Q: A phenylalanine stands out on a strand of this target, the RAD1 homolog from Euacanthomorphacea. How does a 66-residue minibinder meet that site?

Target: MPLSTQSQADDEQYVLVASLDNARNLSNILKAITFKDHAIFSATPNGLKVTVEDSKCLQANAFIQAEIFQEFTIRDDLVGFQVNLTVLLDCLNIFGGSTVPGVSTALRMCYKGYGYPLTLFLEEGGVVTVVNIWKFWKCSL

Starting binder: MKSKKKPIATIIFNIPFKDDDGEEVKLTIIVYFYLDGDDLIFKLVFYYKGKKYTTPLKKLNLELLQ

A: The binder's first strand pairs with the target strand carrying that residue, Phe63, through backbone hydrogen bonds. Its side chains also reach the target's helical residues Ile29, Ile33 and Ile68. All structures and binding effects here are computed estimates that experiments would have to confirm.

Q: Call the best design so far the parent. I need a binder at least as good. Does p.Asn14Asp clear that bar?

A: Yes, it is predicted to match the parent, which stays in place. Either residue at this first-strand position hydrogen-bonds to target Gln59 through the backbone, a link that does not need the side-chain amide.

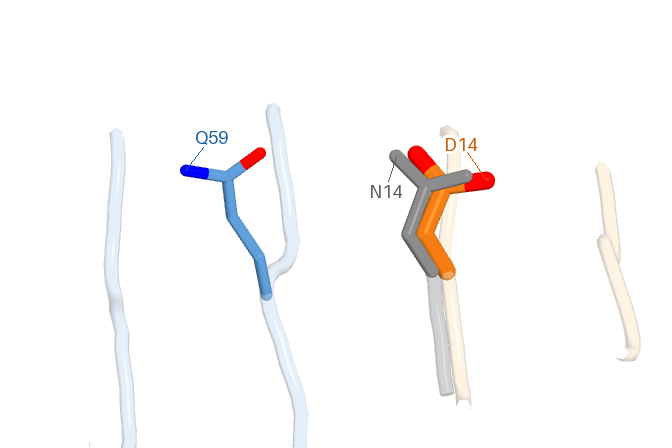
p.Asn14Asp beside target Gln59, with the old side chain gray, the new one orange and target residues blue. The close-ups each come from a single predicted structure, whose polar contacts are dashed; the text goes by what most predictions agree on, which may be fewer bonds.

Q: Does p.Ile15Glu give the target a stronger partner?

A: No, a weaker one is predicted. Binder Ile15 rests against target Leu58, whereas glutamate only grazes Leu58 and neighboring Cys57. A charged side chain is probably a poor cover for that nonpolar spot.

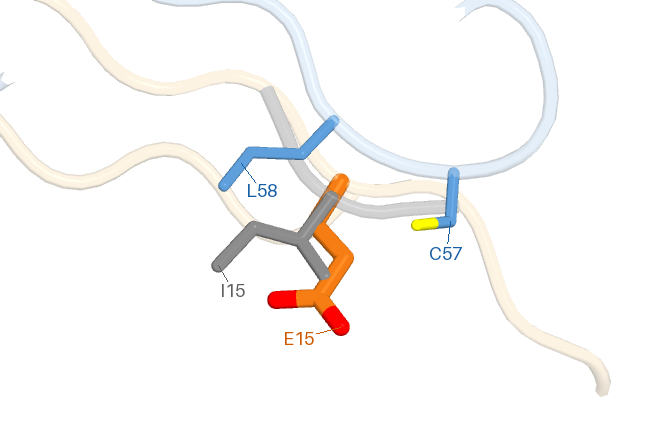
p.Ile15Glu with target Cys57 and Leu58.

Q: Is p.Ile12Leu predicted to strengthen or weaken binding?

A: Neither; predicted binding stays about the same. Leucine keeps the first strand's backbone bond to target Asn61 but loses isoleucine's contact with target Phe63, suggesting that this contact contributes little.

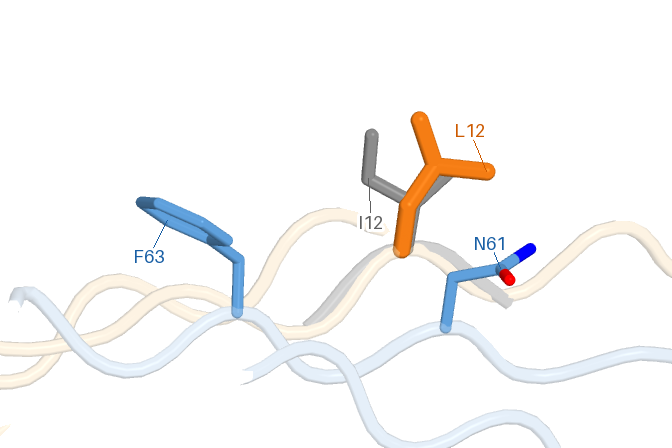
p.Ile12Leu with target Asn61 and Phe63.

Q: Is binding worse or better with p.Ile12Phe?

A: Neither; it is essentially unchanged in the prediction. Phenylalanine, like isoleucine, bonds to the backbone of target Asn61 and lies against target Phe63. Bringing two aromatic rings together offers no apparent advantage.

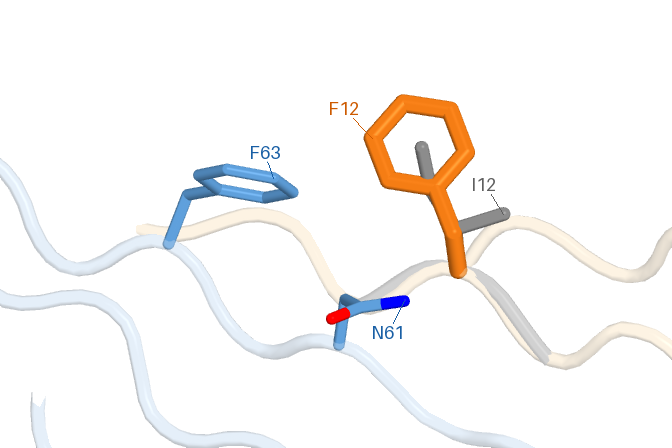
p.Ile12Phe with target Asn61 and Phe63.

Q: How would you tag p.Ala9Lys: better, worse or tie?

A: Worse, by a large predicted margin. Binder Ala9, on the first strand, tucks its methyl group against target Ile29 and Ile64. With lysine, no reliable bound arrangement emerges. A long, charged side chain probably cannot fit that tight, greasy space.

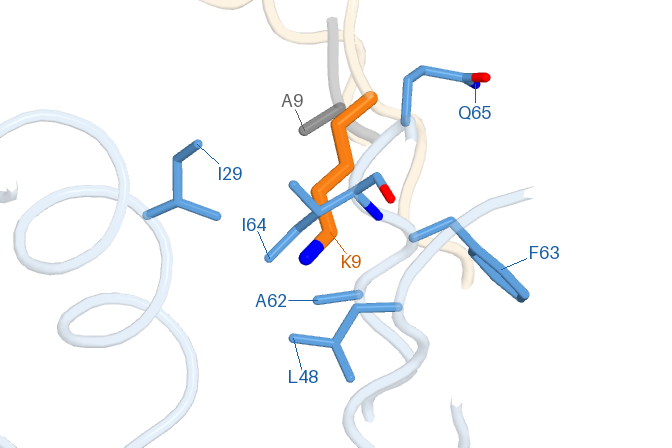
p.Ala9Lys laid onto the parent's pose, near target Ile29, Ala62 and Ile64.

Q: Might p.Ala9Ile be expected to bind more poorly?

A: Yes, poorer binding is expected. Isoleucine still meets target Ile29 but trades target Ile64 for Ile68. Binder Thr10 gains contact with target Phe63, while binder Phe33 and Leu60 lose target Ile29 and Asn28, respectively. Even nonpolar bulk seems to shift the fit.

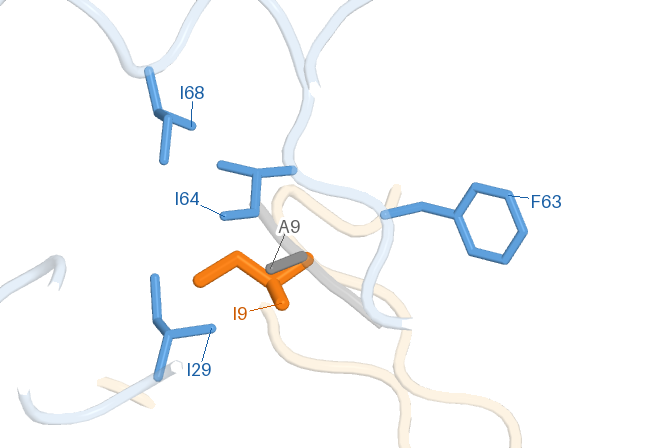
p.Ala9Ile with target Ile29, Phe63, Ile64 and Ile68.

Q: Does a design combining p.Lys6Thr, p.Ile12Thr and p.Leu40Gln at least equal the parent?

A: No, it is predicted to fall short. The binder's loop loses its salt bridge from Lys6 to target Glu67, and Thr12 keeps the backbone bond to target Asn61 but leaves target Phe63. On the binder's third strand, Gln40 replaces leucine's glancing contacts with packing and a hydrogen bond to target Asn28. Binder Asn14 also adds a bond to target Gln59. The gains apparently fail to compensate, though no single mutation can be blamed.

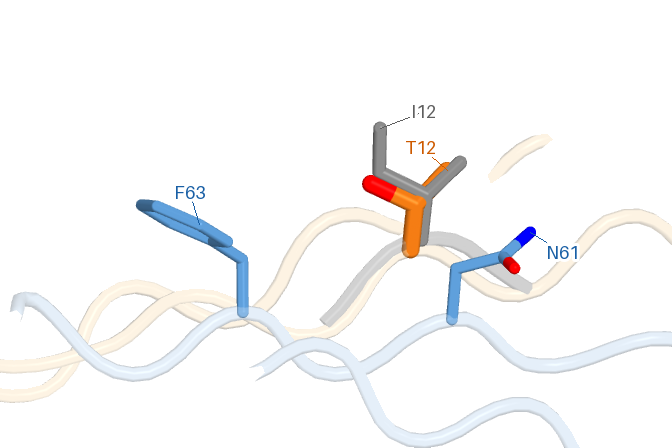
p.Ile12Thr with target Asn61 and Phe63.

Q: Would p.Pro16Ile make a stronger partner?

A: Yes, a stronger one is predicted, and it becomes the parent. Binder Pro16 only brushes target Lys56 and Cys57, while isoleucine forms a backbone hydrogen bond with Cys57. Proline lacks a backbone amide hydrogen and suits strands poorly, so replacing it plausibly extends the pairing. Binder Phe13 loses contact with target Leu58 in the process.

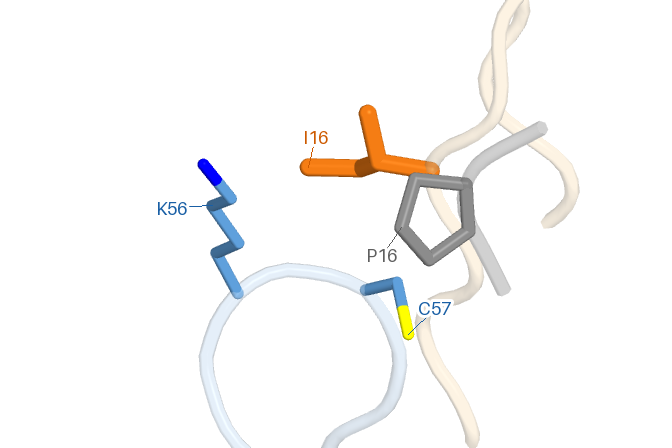
p.Pro16Ile with target Lys56 and Cys57.

Q: Should p.Phe33Tyr strengthen binding or weaken it?

A: Neither; predicted binding stays near the new parent's. Either ring reaches from the binder's second strand to target Ile29. Binder Phe13 picks up target Ala32, without evident benefit.

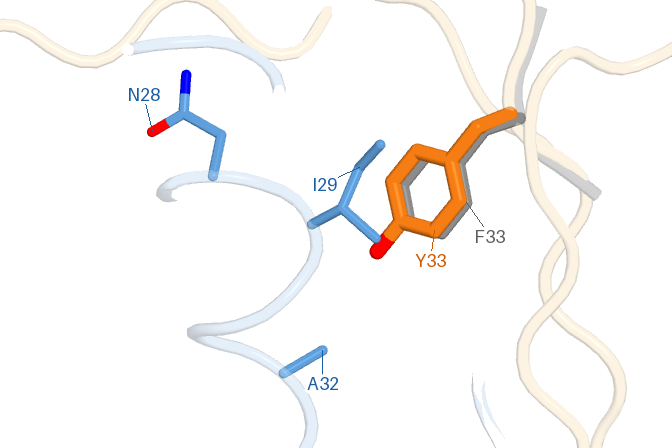
p.Phe33Tyr with target Asn28, Ile29 and Ala32.

Q: Is binding better or worse with p.Pro7Lys?

A: Neither; the estimate is about the same. Both residues merely skim target Gln65 from a binder loop. Binder Ile8 gains contact with target Ile29, while the salt bridge from binder Lys6 to target Glu67 disappears. These changes may cancel, or both may be minor.

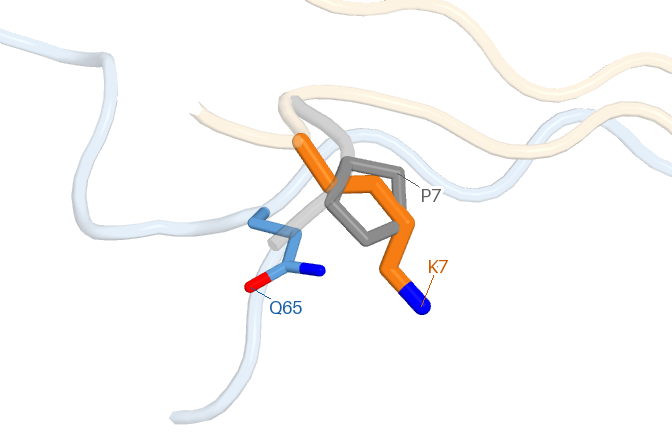
p.Pro7Lys with target Gln65.

Q: Better, worse or tie for p.Met1Asp, p.Glu24Leu and p.Leu62Glu together?

A: Better, by prediction, and all three carry forward into the parent alongside Ile16. Binder positions 1 and 62 lie in loops, and 24 lies in the second strand. Although Leu62 touches target Arg24 in the starting design, none of the three holds a steady target contact just before or after this change. The contacts do not explain the gain, and no mutation can be credited alone.

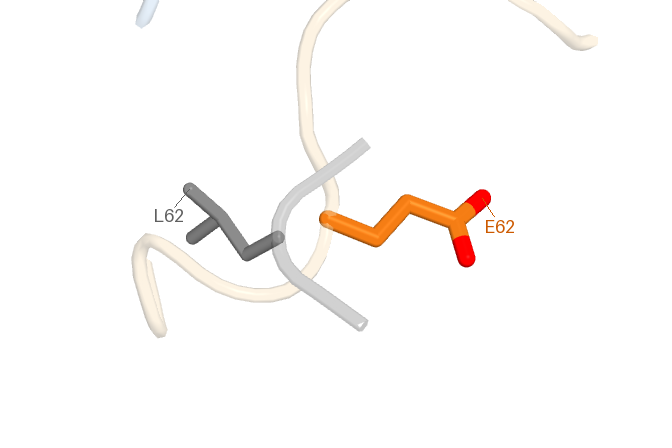
p.Leu62Glu, with no target residue close enough to draw.

Q: On this parent, might p.Phe33Tyr bind more poorly?

A: No; computed binding is similar, and phenylalanine stays. Tyrosine preserves the contact with target Ile29, so its hydroxyl seems tolerated. Binder Ile12 loses target Phe63, again suggesting that this packing is dispensable.

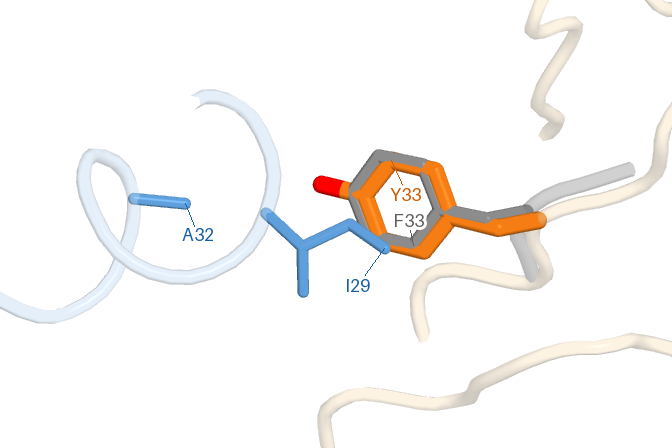
p.Phe33Tyr with target Ile29 and Ala32.

Q: Does the design with p.Ile11Arg, p.Phe13Ser and p.Leu40Thr meet the parent's standard?

A: No, it is predicted to fall far short. In the parent, binder Ile11 contacts target Ile29, Ile33 and Ala62, binder Phe13 covers target Ile33 and Ala60, and binder Leu40 meets target Asn25. The mutated binder cannot be placed with confidence. Charged and polar groups facing the hydrophobic patch are a likely cause, but the three effects cannot be separated.

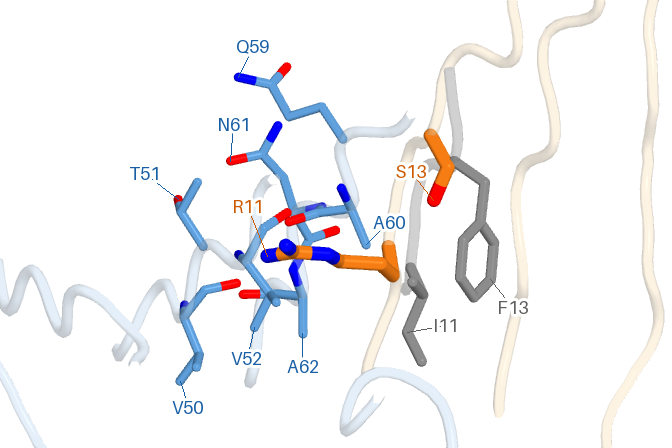
p.Ile11Arg and p.Phe13Ser laid onto the parent's pose, near target Gln59, Ala60, Asn61 and Ala62.

Q: Could p.Ile8Val give the target a stronger partner?

A: No, the prediction is a weaker one. Valine retains this first-strand position's backbone bond to target Gln65 and its contact with target Ile68, and binder Phe13 gains target Ala32. No lost contact accounts for the decline; perhaps the shorter side chain fills the space less well.

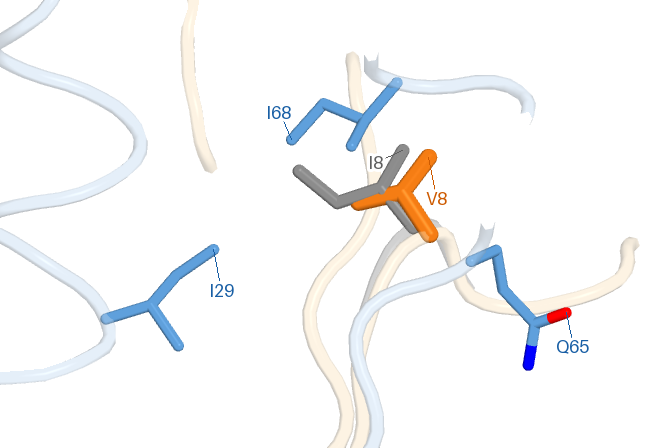
p.Ile8Val with target Ile29, Gln65 and Ile68.

Q: Does p.Ala9Leu strengthen or weaken predicted binding?

A: It is predicted to weaken it. Leucine still touches target Ile29 and Ile64, and binder Asn14 gains a hydrogen bond to target Gln59. However, binder Ile11 loses target Ile29 and Ile33, and binder Phe33 also loses Ile29. The larger residue seems to wedge its neighbors away from the target helix.

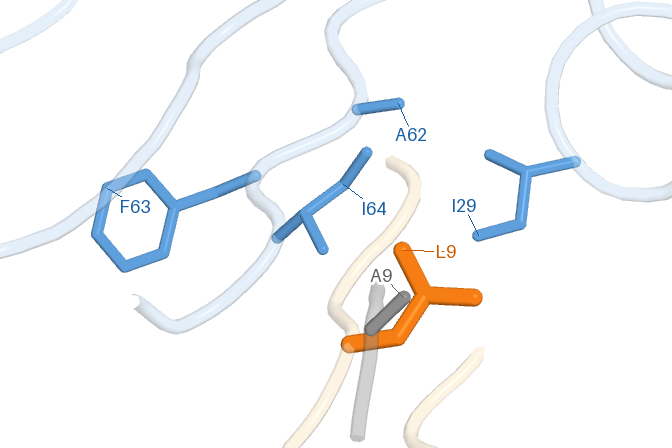
p.Ala9Leu with target Ile29, Ala62, Phe63 and Ile64.

Q: Is binding worse or better with p.Ala9Asn, p.Ile11Ala and p.Phe13Met?

A: Far worse, according to the prediction. The original trio covers target Ile29, Ile33, Ala60, Ala62 and Ile64, whereas this design has no dependable bound structure. Adding polarity, shortening a side chain and removing a ring probably disrupt the hydrophobic face, with each mutation's share unknown.

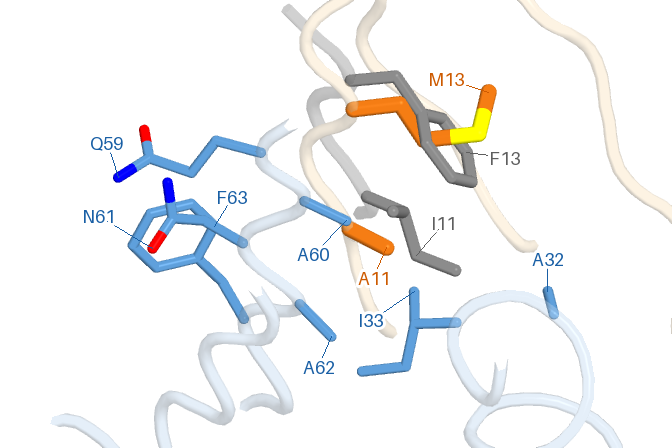
p.Phe13Met and p.Ile11Ala laid onto the parent's pose, near target Ala32, Ile33, Ala60 and Ala62.

Q: Which tag fits p.Ile8His: better, worse or tie?

A: Worse, as computed. Histidine keeps the backbone bond to target Gln65 and the contact with target Ile68. Binder Phe13 and Leu35 even gain target Ala32 and Ile68, respectively, so the contacts leave the result unexplained. Taken with valine, it suggests a preference for isoleucine's size and nonpolar shape.

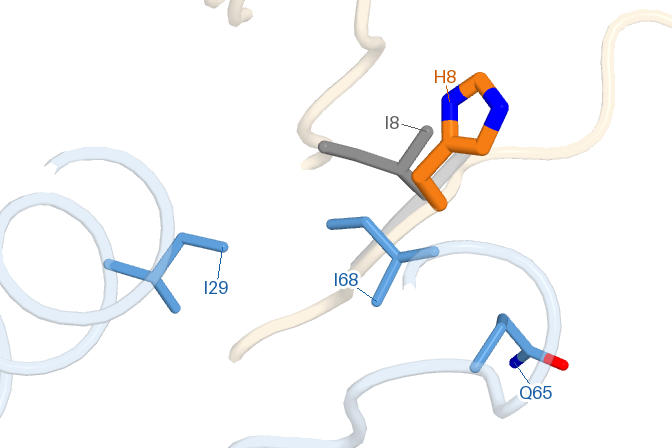
p.Ile8His with target Ile29, Gln65 and Ile68.

Q: Would you expect poorer binding from p.Ala9Ser, p.Ile12Val and p.Phe13Leu together?

A: Yes, far poorer binding is expected. Binder Ser9 keeps target Ile29 and Ile64 and adds a hydrogen bond to the backbone of target Phe63. Binder Val12 holds its backbone bond to target Asn61 but loses Phe63, and binder Leu13 keeps target Ala60 but no longer reaches Ile33. Thinner hydrophobic coverage may be responsible, though no mutation is isolated.

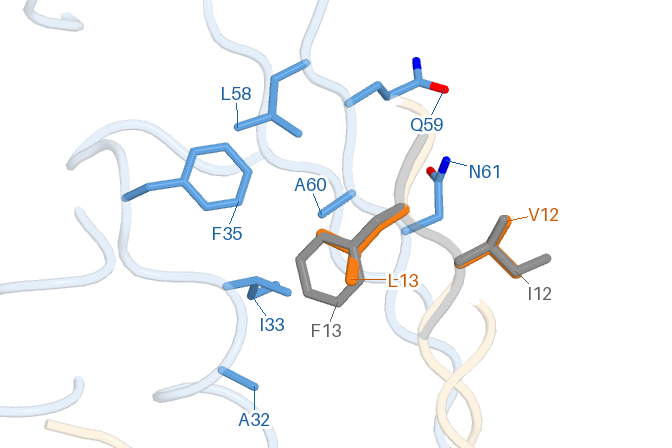
p.Phe13Leu and p.Ile12Val with target Ile33, Ala60, Asn61 and Phe63.

Q: Is p.Val31Ile at least as good as the parent?

A: Yes, it is predicted to match it, and the parent stays. Neither residue at this second-strand position makes steady contact with the target, so the extra carbon probably has little to act on.

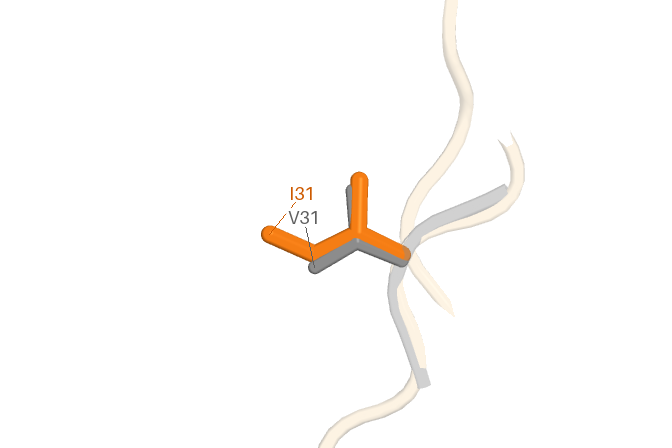
p.Val31Ile, with no target residue close enough to draw.

Q: Which design is best overall?

A: The one carrying p.Met1Asp, p.Pro16Ile, p.Glu24Leu and p.Leu62Glu. It is predicted to bind far better than the starting design, with a confidently modelled interface.

Final binder: DKSKKKPIATIIFNIIFKDDDGELVKLTIIVYFYLDGDDLIFKLVFYYKGKKYTTPLKKLNEELLQ

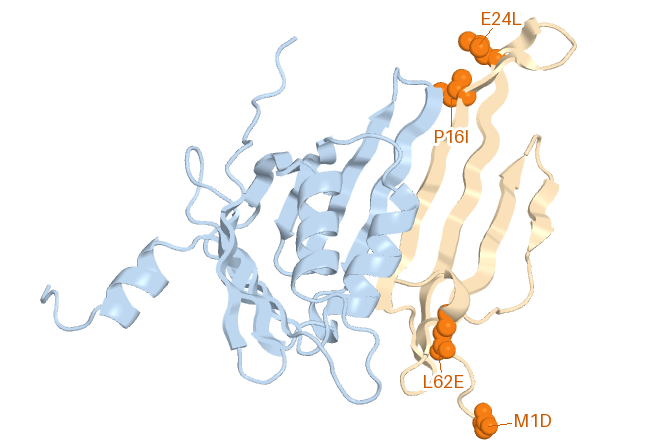
The whole final complex, with the target pale blue, the binder pale orange and side chains that differ from the start as orange spheres.

Q: What does this target want from a binder?

A: The predictions favor a continuous strand whose positions 8, 10, 12, 14 and 16 pair with the backbone of target Gln65, Phe63, Asn61, Gln59 and Cys57, respectively. Binder position 16 does better with isoleucine than proline, and position 8 does better with isoleucine than valine or histidine. Position 12 accepts leucine or phenylalanine, and 14 accepts aspartate.

They also favor a fitted hydrophobic face on that strand: small Ala9 against target Ile29 and Ile64, bulky Ile11 and Phe13 over target Ile33 and its surroundings, and nonpolar Ile15 on target Leu58. The case for binder positions 11 and 13 rests on their contacts and on combined mutations. At binder position 33, either phenylalanine or tyrosine serves against target Ile29.

The predictions argue against bulk at binder position 9, charge on the hydrophobic face, and trimming several of its side chains at once. An added hydrogen bond is no assurance of better predicted binding when nonpolar packing is lost alongside it.